# Reshaping a minibinder against a bacterial ABC transporter ATPase

The target was a bacterial ABC transporter ATPase, or possibly one domain of it. Its binding site spanned helices, strands and loops, mixing charged side chains with nonpolar patches.

Target sequence: MPEVPFSQIPDDARVWVFGAARPLNADEQRRVTDHVDAFIRQWAAHGSPVVGGRELRHDQFLLVAADERATGVSGCSIDTLFRTLGDLEREMGLPLRDGGLVFFRGEDGQVEAEPRPAFRKRALSGGVGPDTVVFDNTVTHVGDVRAGRWETPLARAWHARAFPVGTTADAPGA

Starting minibinder, 72 residues: MKKKFSKKVKEFLKKYPGAFDNPNILSQFKDELSPEMVDELIEIVKEELKKNPDSERLKAALKALEKIKKLR

Folding the sequences together gives this model.
Amino acid sequence: MPEVPFSQIPDDARVWVFGAARPLNADEQRRVTDHVDAFIRQWAAHGSPVVGGRELRHDQFLLVAADERATGVSGCSIDTLFRTLGDLEREMGLPLRDGGLVFFRGEDGQVEAEPRPAFRKRALSGGVGPDTVVFDNTVTHVGDVRAGRWETPLARAWHARAFPVGTTADAPGA
Amino acid sequence: MKKKFSKKVKEFLKKYPGAFDNPNILSQFKDELSPEMVDELIEIVKEELKKNPDSERLKAALKALEKIKKLR
């Protein structure tokens, strides 16, 4: 393995979470991991050594982590990560860096992704509630993922403030 | 003068190191940004764009900051 497992990366390491609009099939997952592994090898070879890793979760999310404080990785190195993902998006025809999608678990427990206006309608109509699992792809440190701030109930996430849920007082029976 | 603004902005960027990676981060924490901090963040992003003119993430961050500034 060219990098350490995500479980071994320290909590104070930086993390970036990228979500695909739909689950990736096996070939797409292989393409993503091969591309990201090749980048991480160069990332460590072109600057200070980086203790880092990557992980695919739920067939849909790419997590990349790096311990910048141990290595002194520059801002230009972060731009090369994002450029690498841009190339991958073009090859696959699938956005990975789109901040306009809301990711959550639907009624069947599957990960769903939809634009913010569609999620707003869903929340207002009572189609999601405070216990609905959402994914906060704006987390910045590995410790946030481990502490349950990434995959988390809507009531505990920024989503609760951004998307008013339909009336709890008027909801049909408990 | 710039050094005074840089202190507050440096602390914000240490707290939210991904602030320029996703425009939703700036929107989520905009209440922590004074008008002076927003102006300095815009200046920082513009300087970074000179070094990396192709950076789509910095262009998006600039758009988000300018929107925050206009709505103030």
């Amino acid at each position: 393995m060219p990098e350490v497992p995500f479980s071994q990366i320290p909590d104070d390491a930086r993390v970036w979470v990228f979500g695909a609009a739909r689950p990736l099939n096996a070939d797409e997952q292989r393409r993503v991991t091969d591309h990201v592994d090749a980048f991480i090898r160069q990332w460590a070879a072109h600057g200070s050594p980086v203790v880092g890793g990557r992980e695919l979760r739920h067939d849909q999310f790419l997590l990349v982590a790096a311990d910048e404080r141990a290595t002194g990785v520059s801002g230009c190195s972060i731009d090369t990560l994002f450029r690498t993902l841009g190339d991958l998006e073009r090859e696959m025809g699938l956005p990975l860096r789109d901040g306009g999608l809301v990711f959550f678990r639907g009624e069947d427990g599957q990960v769903e992704a939809e634009p913010r206006p569609a999620f707003r309608k869903r929340a207002l109509s009572g189609g999601v509630g405070p216990d609905t699992v959402v994914f906060d792809n704006t987390v910045t440190h590995v410790g946030d993922v481990r502490a349950g701030r990434w995959e988390t109930p809507l009531a505990r996430a920024w989503h609760a403030r951004a998307f008013p849920v339909g009336t709890t007082a008027d909801a049909p029976g408990a | 003068m710039k050094k005074k603004f840089s202190k507050k902005v440096k602390e914000f960027l240490k707290k939210y190191p991904g602030a320029f990676d996703n425009p939703n981060i700036l929107s989520q924490f905009k209440d922590e940004l004074s008008p002076e901090m927003v102006d300095e963040l815009i200046e920082i992003v513009k300087e970074e764009l000179k070094k990396n003119p192709d950076s789509e993430r910095l262009k998006a961050a600039l758009k988000a900051l300018e929107k925050i500034k206009k709505l103030r």

In the starting model, binder loop residues P17 and D21 lay by target R14, binder helix 2 rested against target T138 and W158, and binder helix 4 met target I78, D79 and F82. Every verdict on binding came from a predicted interface, with structures and outcomes alike computed, not measured. Each mutant was built from, and compared with, the best design so far, called the incumbent.

## 1. P17S

The model suggested that P17S hindered recognition of the target. The binder's loop proline had rested against target R14, T140 and H141, whereas the mutant could not be placed reliably. Serine is more flexible and offers less nonpolar surface, and either difference may have mattered.

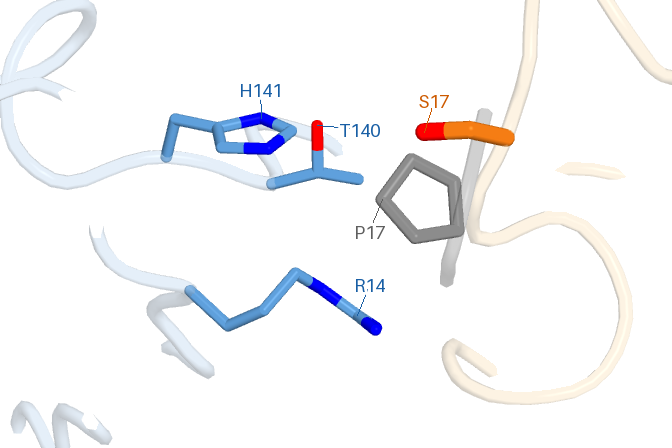
P17S beside target R14, T140 and H141, with the old side chain gray, the new one orange and target residues blue. Dashes in these pictures mark polar contacts in a single prediction; the description keeps to bonds found in a majority of the models.

## 2. P17Y

For P17Y, the predicted direction of binding was downward. No dependable pose emerged to show tyrosine taking over the contacts with target R14, T140 and H141. Since a small and a large replacement both fell short, proline's shape or its restraint of the backbone was probably what counted.

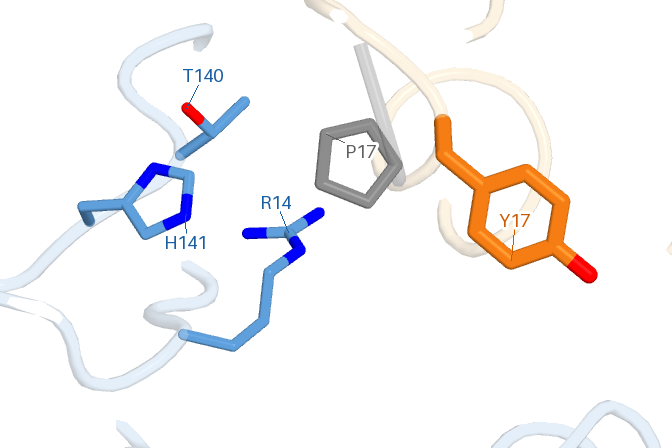
P17Y with target R14, T140 and H141.

## 3. N24H

Given N24H, the binder was predicted to bind about as well as before. This loop position exchanged a hydrogen bond to target R116 for packing against target G99, apparently an even trade. The starting design remained the incumbent.

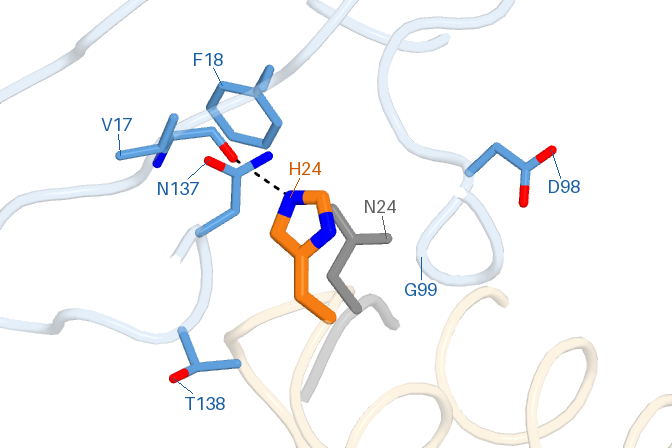
N24H near target G99, N137 and T138, with the old binder overlaid on the new pose.

## 4. I25Y

Little effect on affinity was expected from I25Y. In helix 2, isoleucine had touched target T138. Tyrosine kept that contact, added target G99 and N137, and hydrogen-bonded to N137 and the backbone of target V17.

The pose also shifted, and among other changes binder R57 lost its salt bridge to target D79 and its packing against F82. Distant losses may have cancelled local gains, and the substitution was not kept.

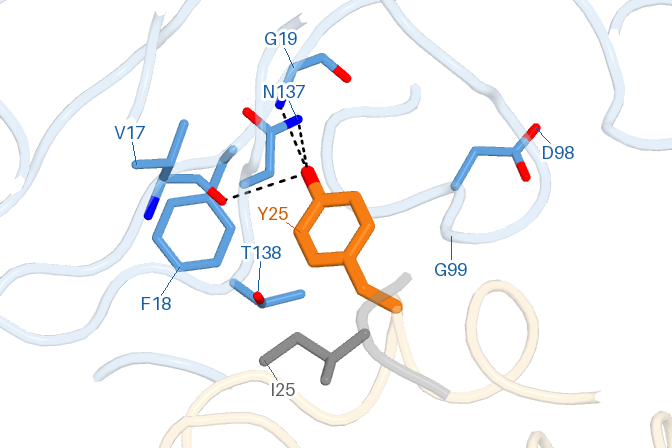
I25Y among target V17, G99, N137 and T138, with the old binder overlaid on the new pose.

## 5. P17F

Once P17F was introduced, the modelled interaction weakened. Proline's fit against target R14, T140 and H141 gave way to an uncertain placement. Phenylalanine lacks a hydroxyl, so that group alone was unlikely to explain the serine and tyrosine results.

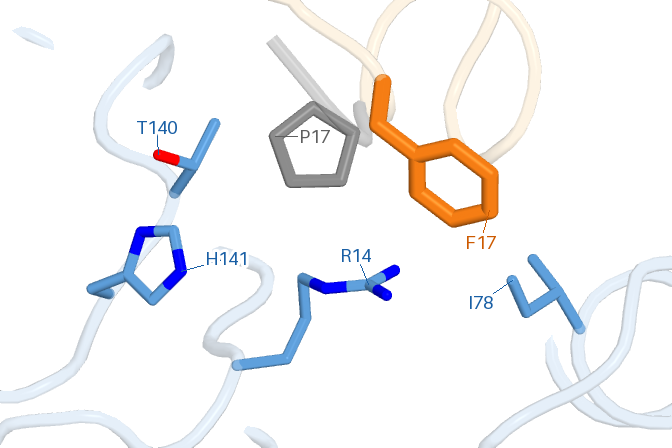
P17F with target R14, I78, T140 and H141.

## 6. R57N

R57N was expected to weaken binding. In helix 4, arginine had formed a salt bridge with target D79 while lying against I78 and F82. The mutant had no trustworthy pose, but a short, neutral, polar side chain would plausibly do neither job well.

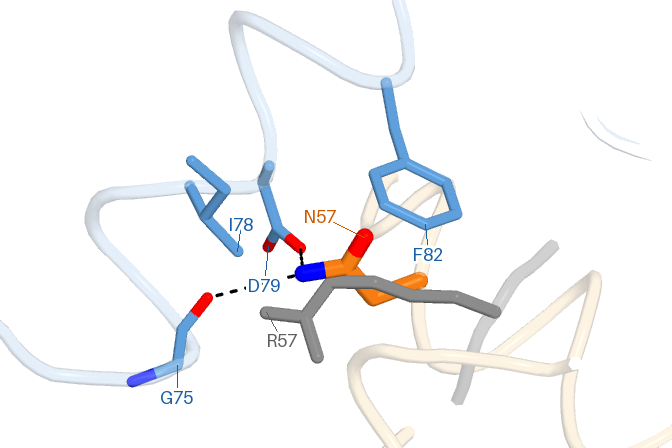
R57N facing target G75, I78, D79 and F82.

## 7. R57E

The model suggested that R57E severely hindered recognition, and it yielded no reliable arrangement of the complex. Where arginine had paired with target D79, glutamate would bring two negative charges together. That repulsion could explain a larger loss than with asparagine.

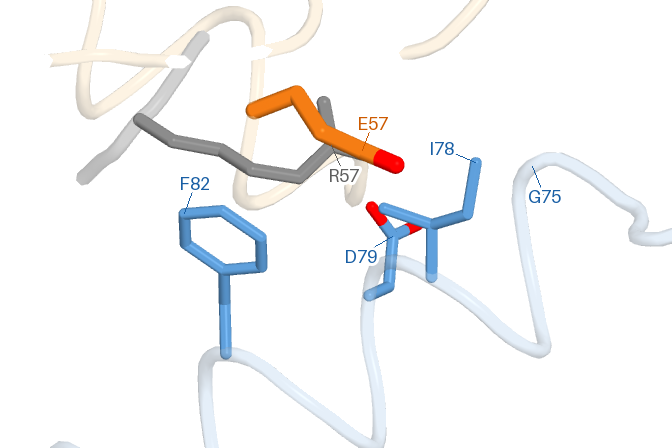
R57E facing target G75, I78, D79 and F82.

## 8. L58M

With L58M, predicted binding moved in neither direction appreciably. Both side chains at this helix 4 position only grazed target D79. Contacts appeared elsewhere, including binder Q28 and F29 against target T138, but brought no clear advantage, so the incumbent stood.

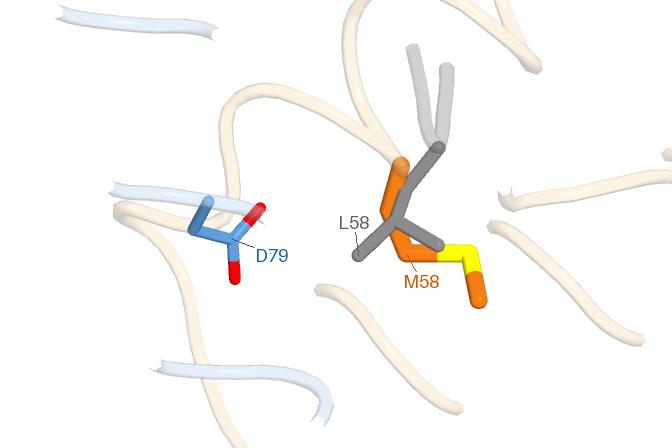
L58M near target D79.

## 9. D21L

Given D21L, the binder was predicted to hold the target less well. The loop aspartate had made a salt bridge with target R14, hydrogen-bonded to W16, and touched both W16 and F82. Leucine left the pose unresolved, perhaps because it is of roughly similar size but can make neither polar interaction.

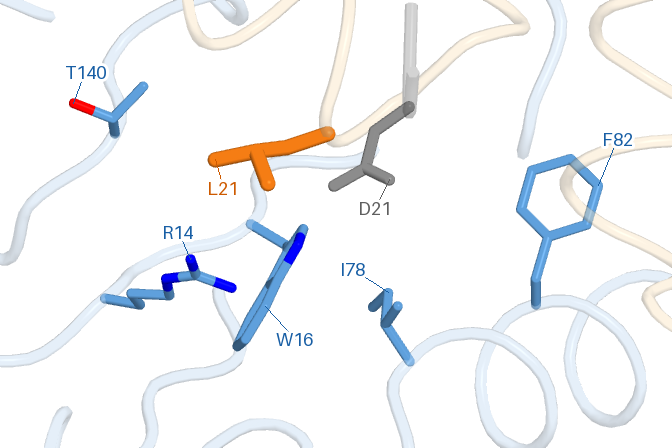
D21L with target R14, W16, I78, F82 and T140.

## 10. R57Y

The computed effect of R57Y on affinity was beneficial, and this mutant became the incumbent. Tyrosine gave up the salt bridge to target D79 but lay across G75, I78, D79 and F82, while its backbone hydrogen-bonded to D79. The pose shifted, adding hydrogen bonds from the binder's D21 backbone to target W16 and from binder N22 to the backbone of target V139.

Read alongside R57N and R57E, this suggested that covering the target helix mattered more than positive charge. A flat ring can sit closely where glycine leaves a helix surface open.

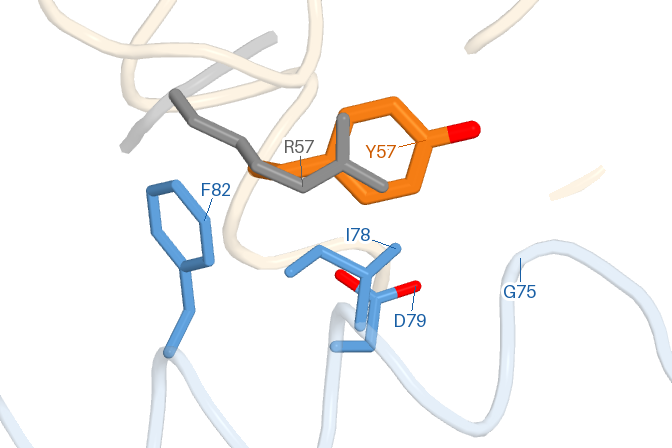
R57Y facing target G75, I78, D79 and F82.

## 11. Q28V

Once Q28V was introduced, the modelled interaction persisted at about the same strength. In the incumbent, this helix 2 glutamine hydrogen-bonded to target R116 and the backbones of G99 and L101. Valine lost those bonds but still nestled against target T138 and W158. The bonds may have been worth little overall, since polar groups must shed water to form them. Glutamine was retained.

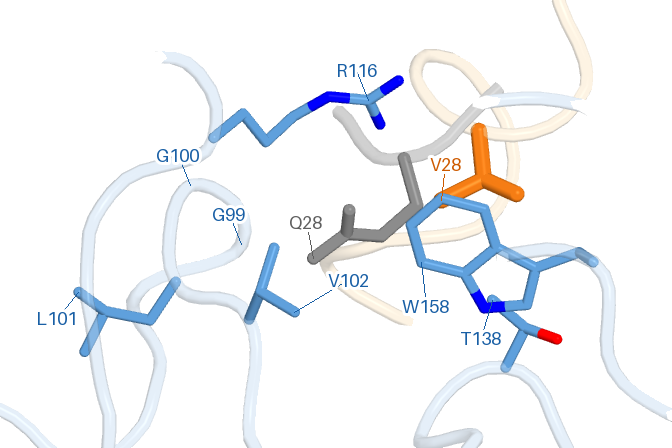
Q28V among target G99, L101, R116, T138 and W158.

## 12. D21Y

D21Y was expected to weaken binding greatly. In the incumbent, the aspartate paired with target R14, touched I78 and hydrogen-bonded through its backbone to W16. The tyrosine mutant could not be positioned with confidence. As with leucine, the missing charge was a likely cause, possibly compounded here by bulk.

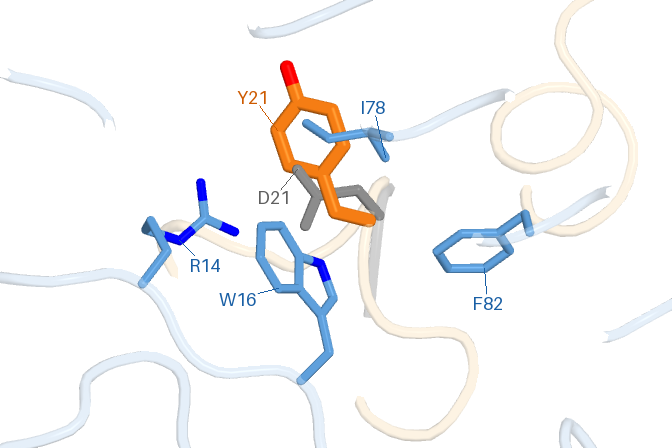
D21Y with target R14, W16, I78 and F82.

## 13. K30Q

The model suggested that K30Q enhanced recognition, and it joined R57Y in the incumbent. The helix 2 lysine had held its positive charge near target R116, whereas neutral glutamine settled against that arginine. Relief of repulsion was the simplest reading. Elsewhere, binder E56 gained contact with target F82 and binder K15 no longer sat near the similarly charged target R161, although some hydrogen bonding was lost.

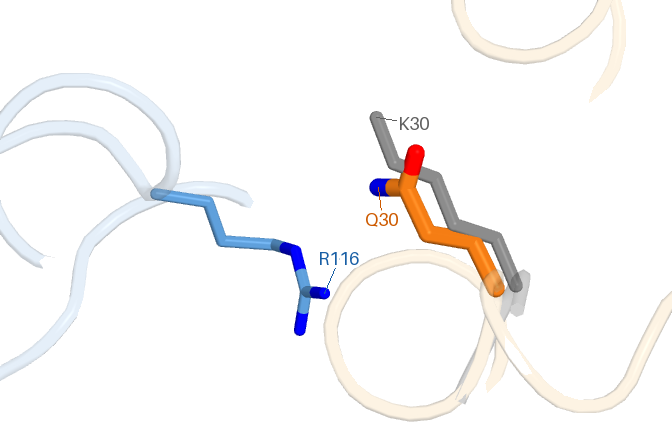
K30Q beside target R116.

## 14. A60V

For A60V, the predicted direction of binding was upward, and the substitution was carried forward. Alanine in helix 4 had made no lasting contact, but valine reached target F82 and R97. Its extra nonpolar surface probably filled a gap, outweighing the lost hydrogen bond between binder N22 and the backbone of target V139.

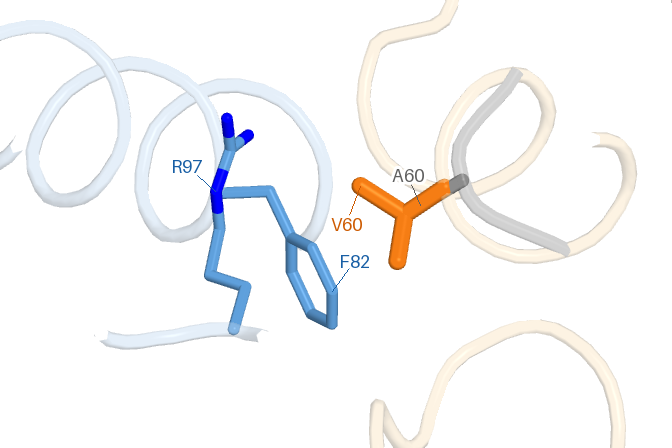
A60V with target F82 and R97.

## 15. Y57F

Given Y57F, the binder was predicted to bind much as before. Phenylalanine preserved the packing against target G75, I78, D79 and F82, along with the backbone hydrogen bond to D79. This implied that the ring did the work and the hydroxyl added little. The incumbent kept its tyrosine.

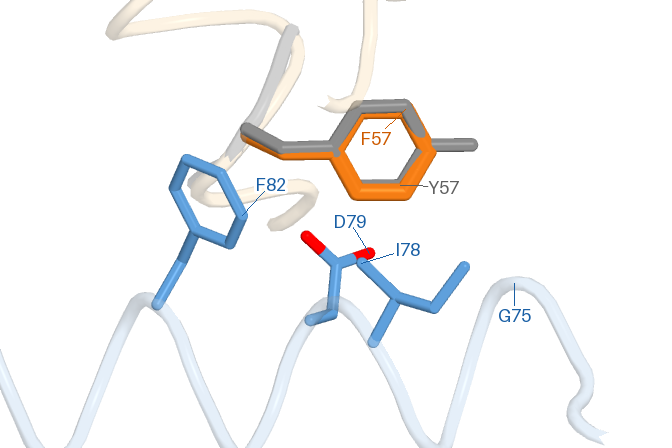
Y57F facing target G75, I78, D79 and F82.

## The final design and what the target wants

The best design combined K30Q/R57Y/A60V. It was predicted to bind far better than the starting design, and its interface was modelled with confidence.

Final sequence: MKKKFSKKVKEFLKKYPGAFDNPNILSQFQDELSPEMVDELIEIVKEELKKNPDSEYLKVALKALEKIKKLR

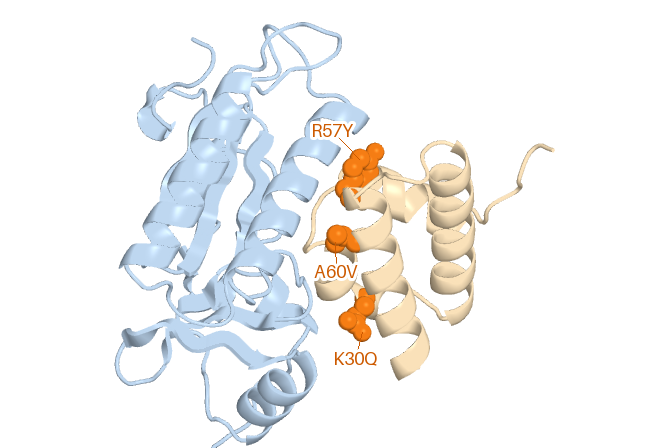
The final complex, with the target pale blue, the binder pale orange and side chains that differ from the start as orange spheres.

The predictions favored nonpolar coverage around target I78 and F82, supplied by an aromatic ring at binder position 57 and valine at 60. They also favored attention to the target's arginines, with aspartate at binder position 21 opposite R14, and neutral glutamine over lysine at position 30 beside R116. Proline was preferred at binder position 17, although it was tested only in the starting design and was not among the final contacts.

Binder positions 24, 25 and 28 lined the surface around target T138, and each tolerated the replacement tried without clear gain, as did the peripheral position 58. The predictions argued against replacing binder P17, trading binder D21 for a hydrophobic or aromatic residue, and giving position 57 a short polar side chain or, especially, an acidic one next to target D79.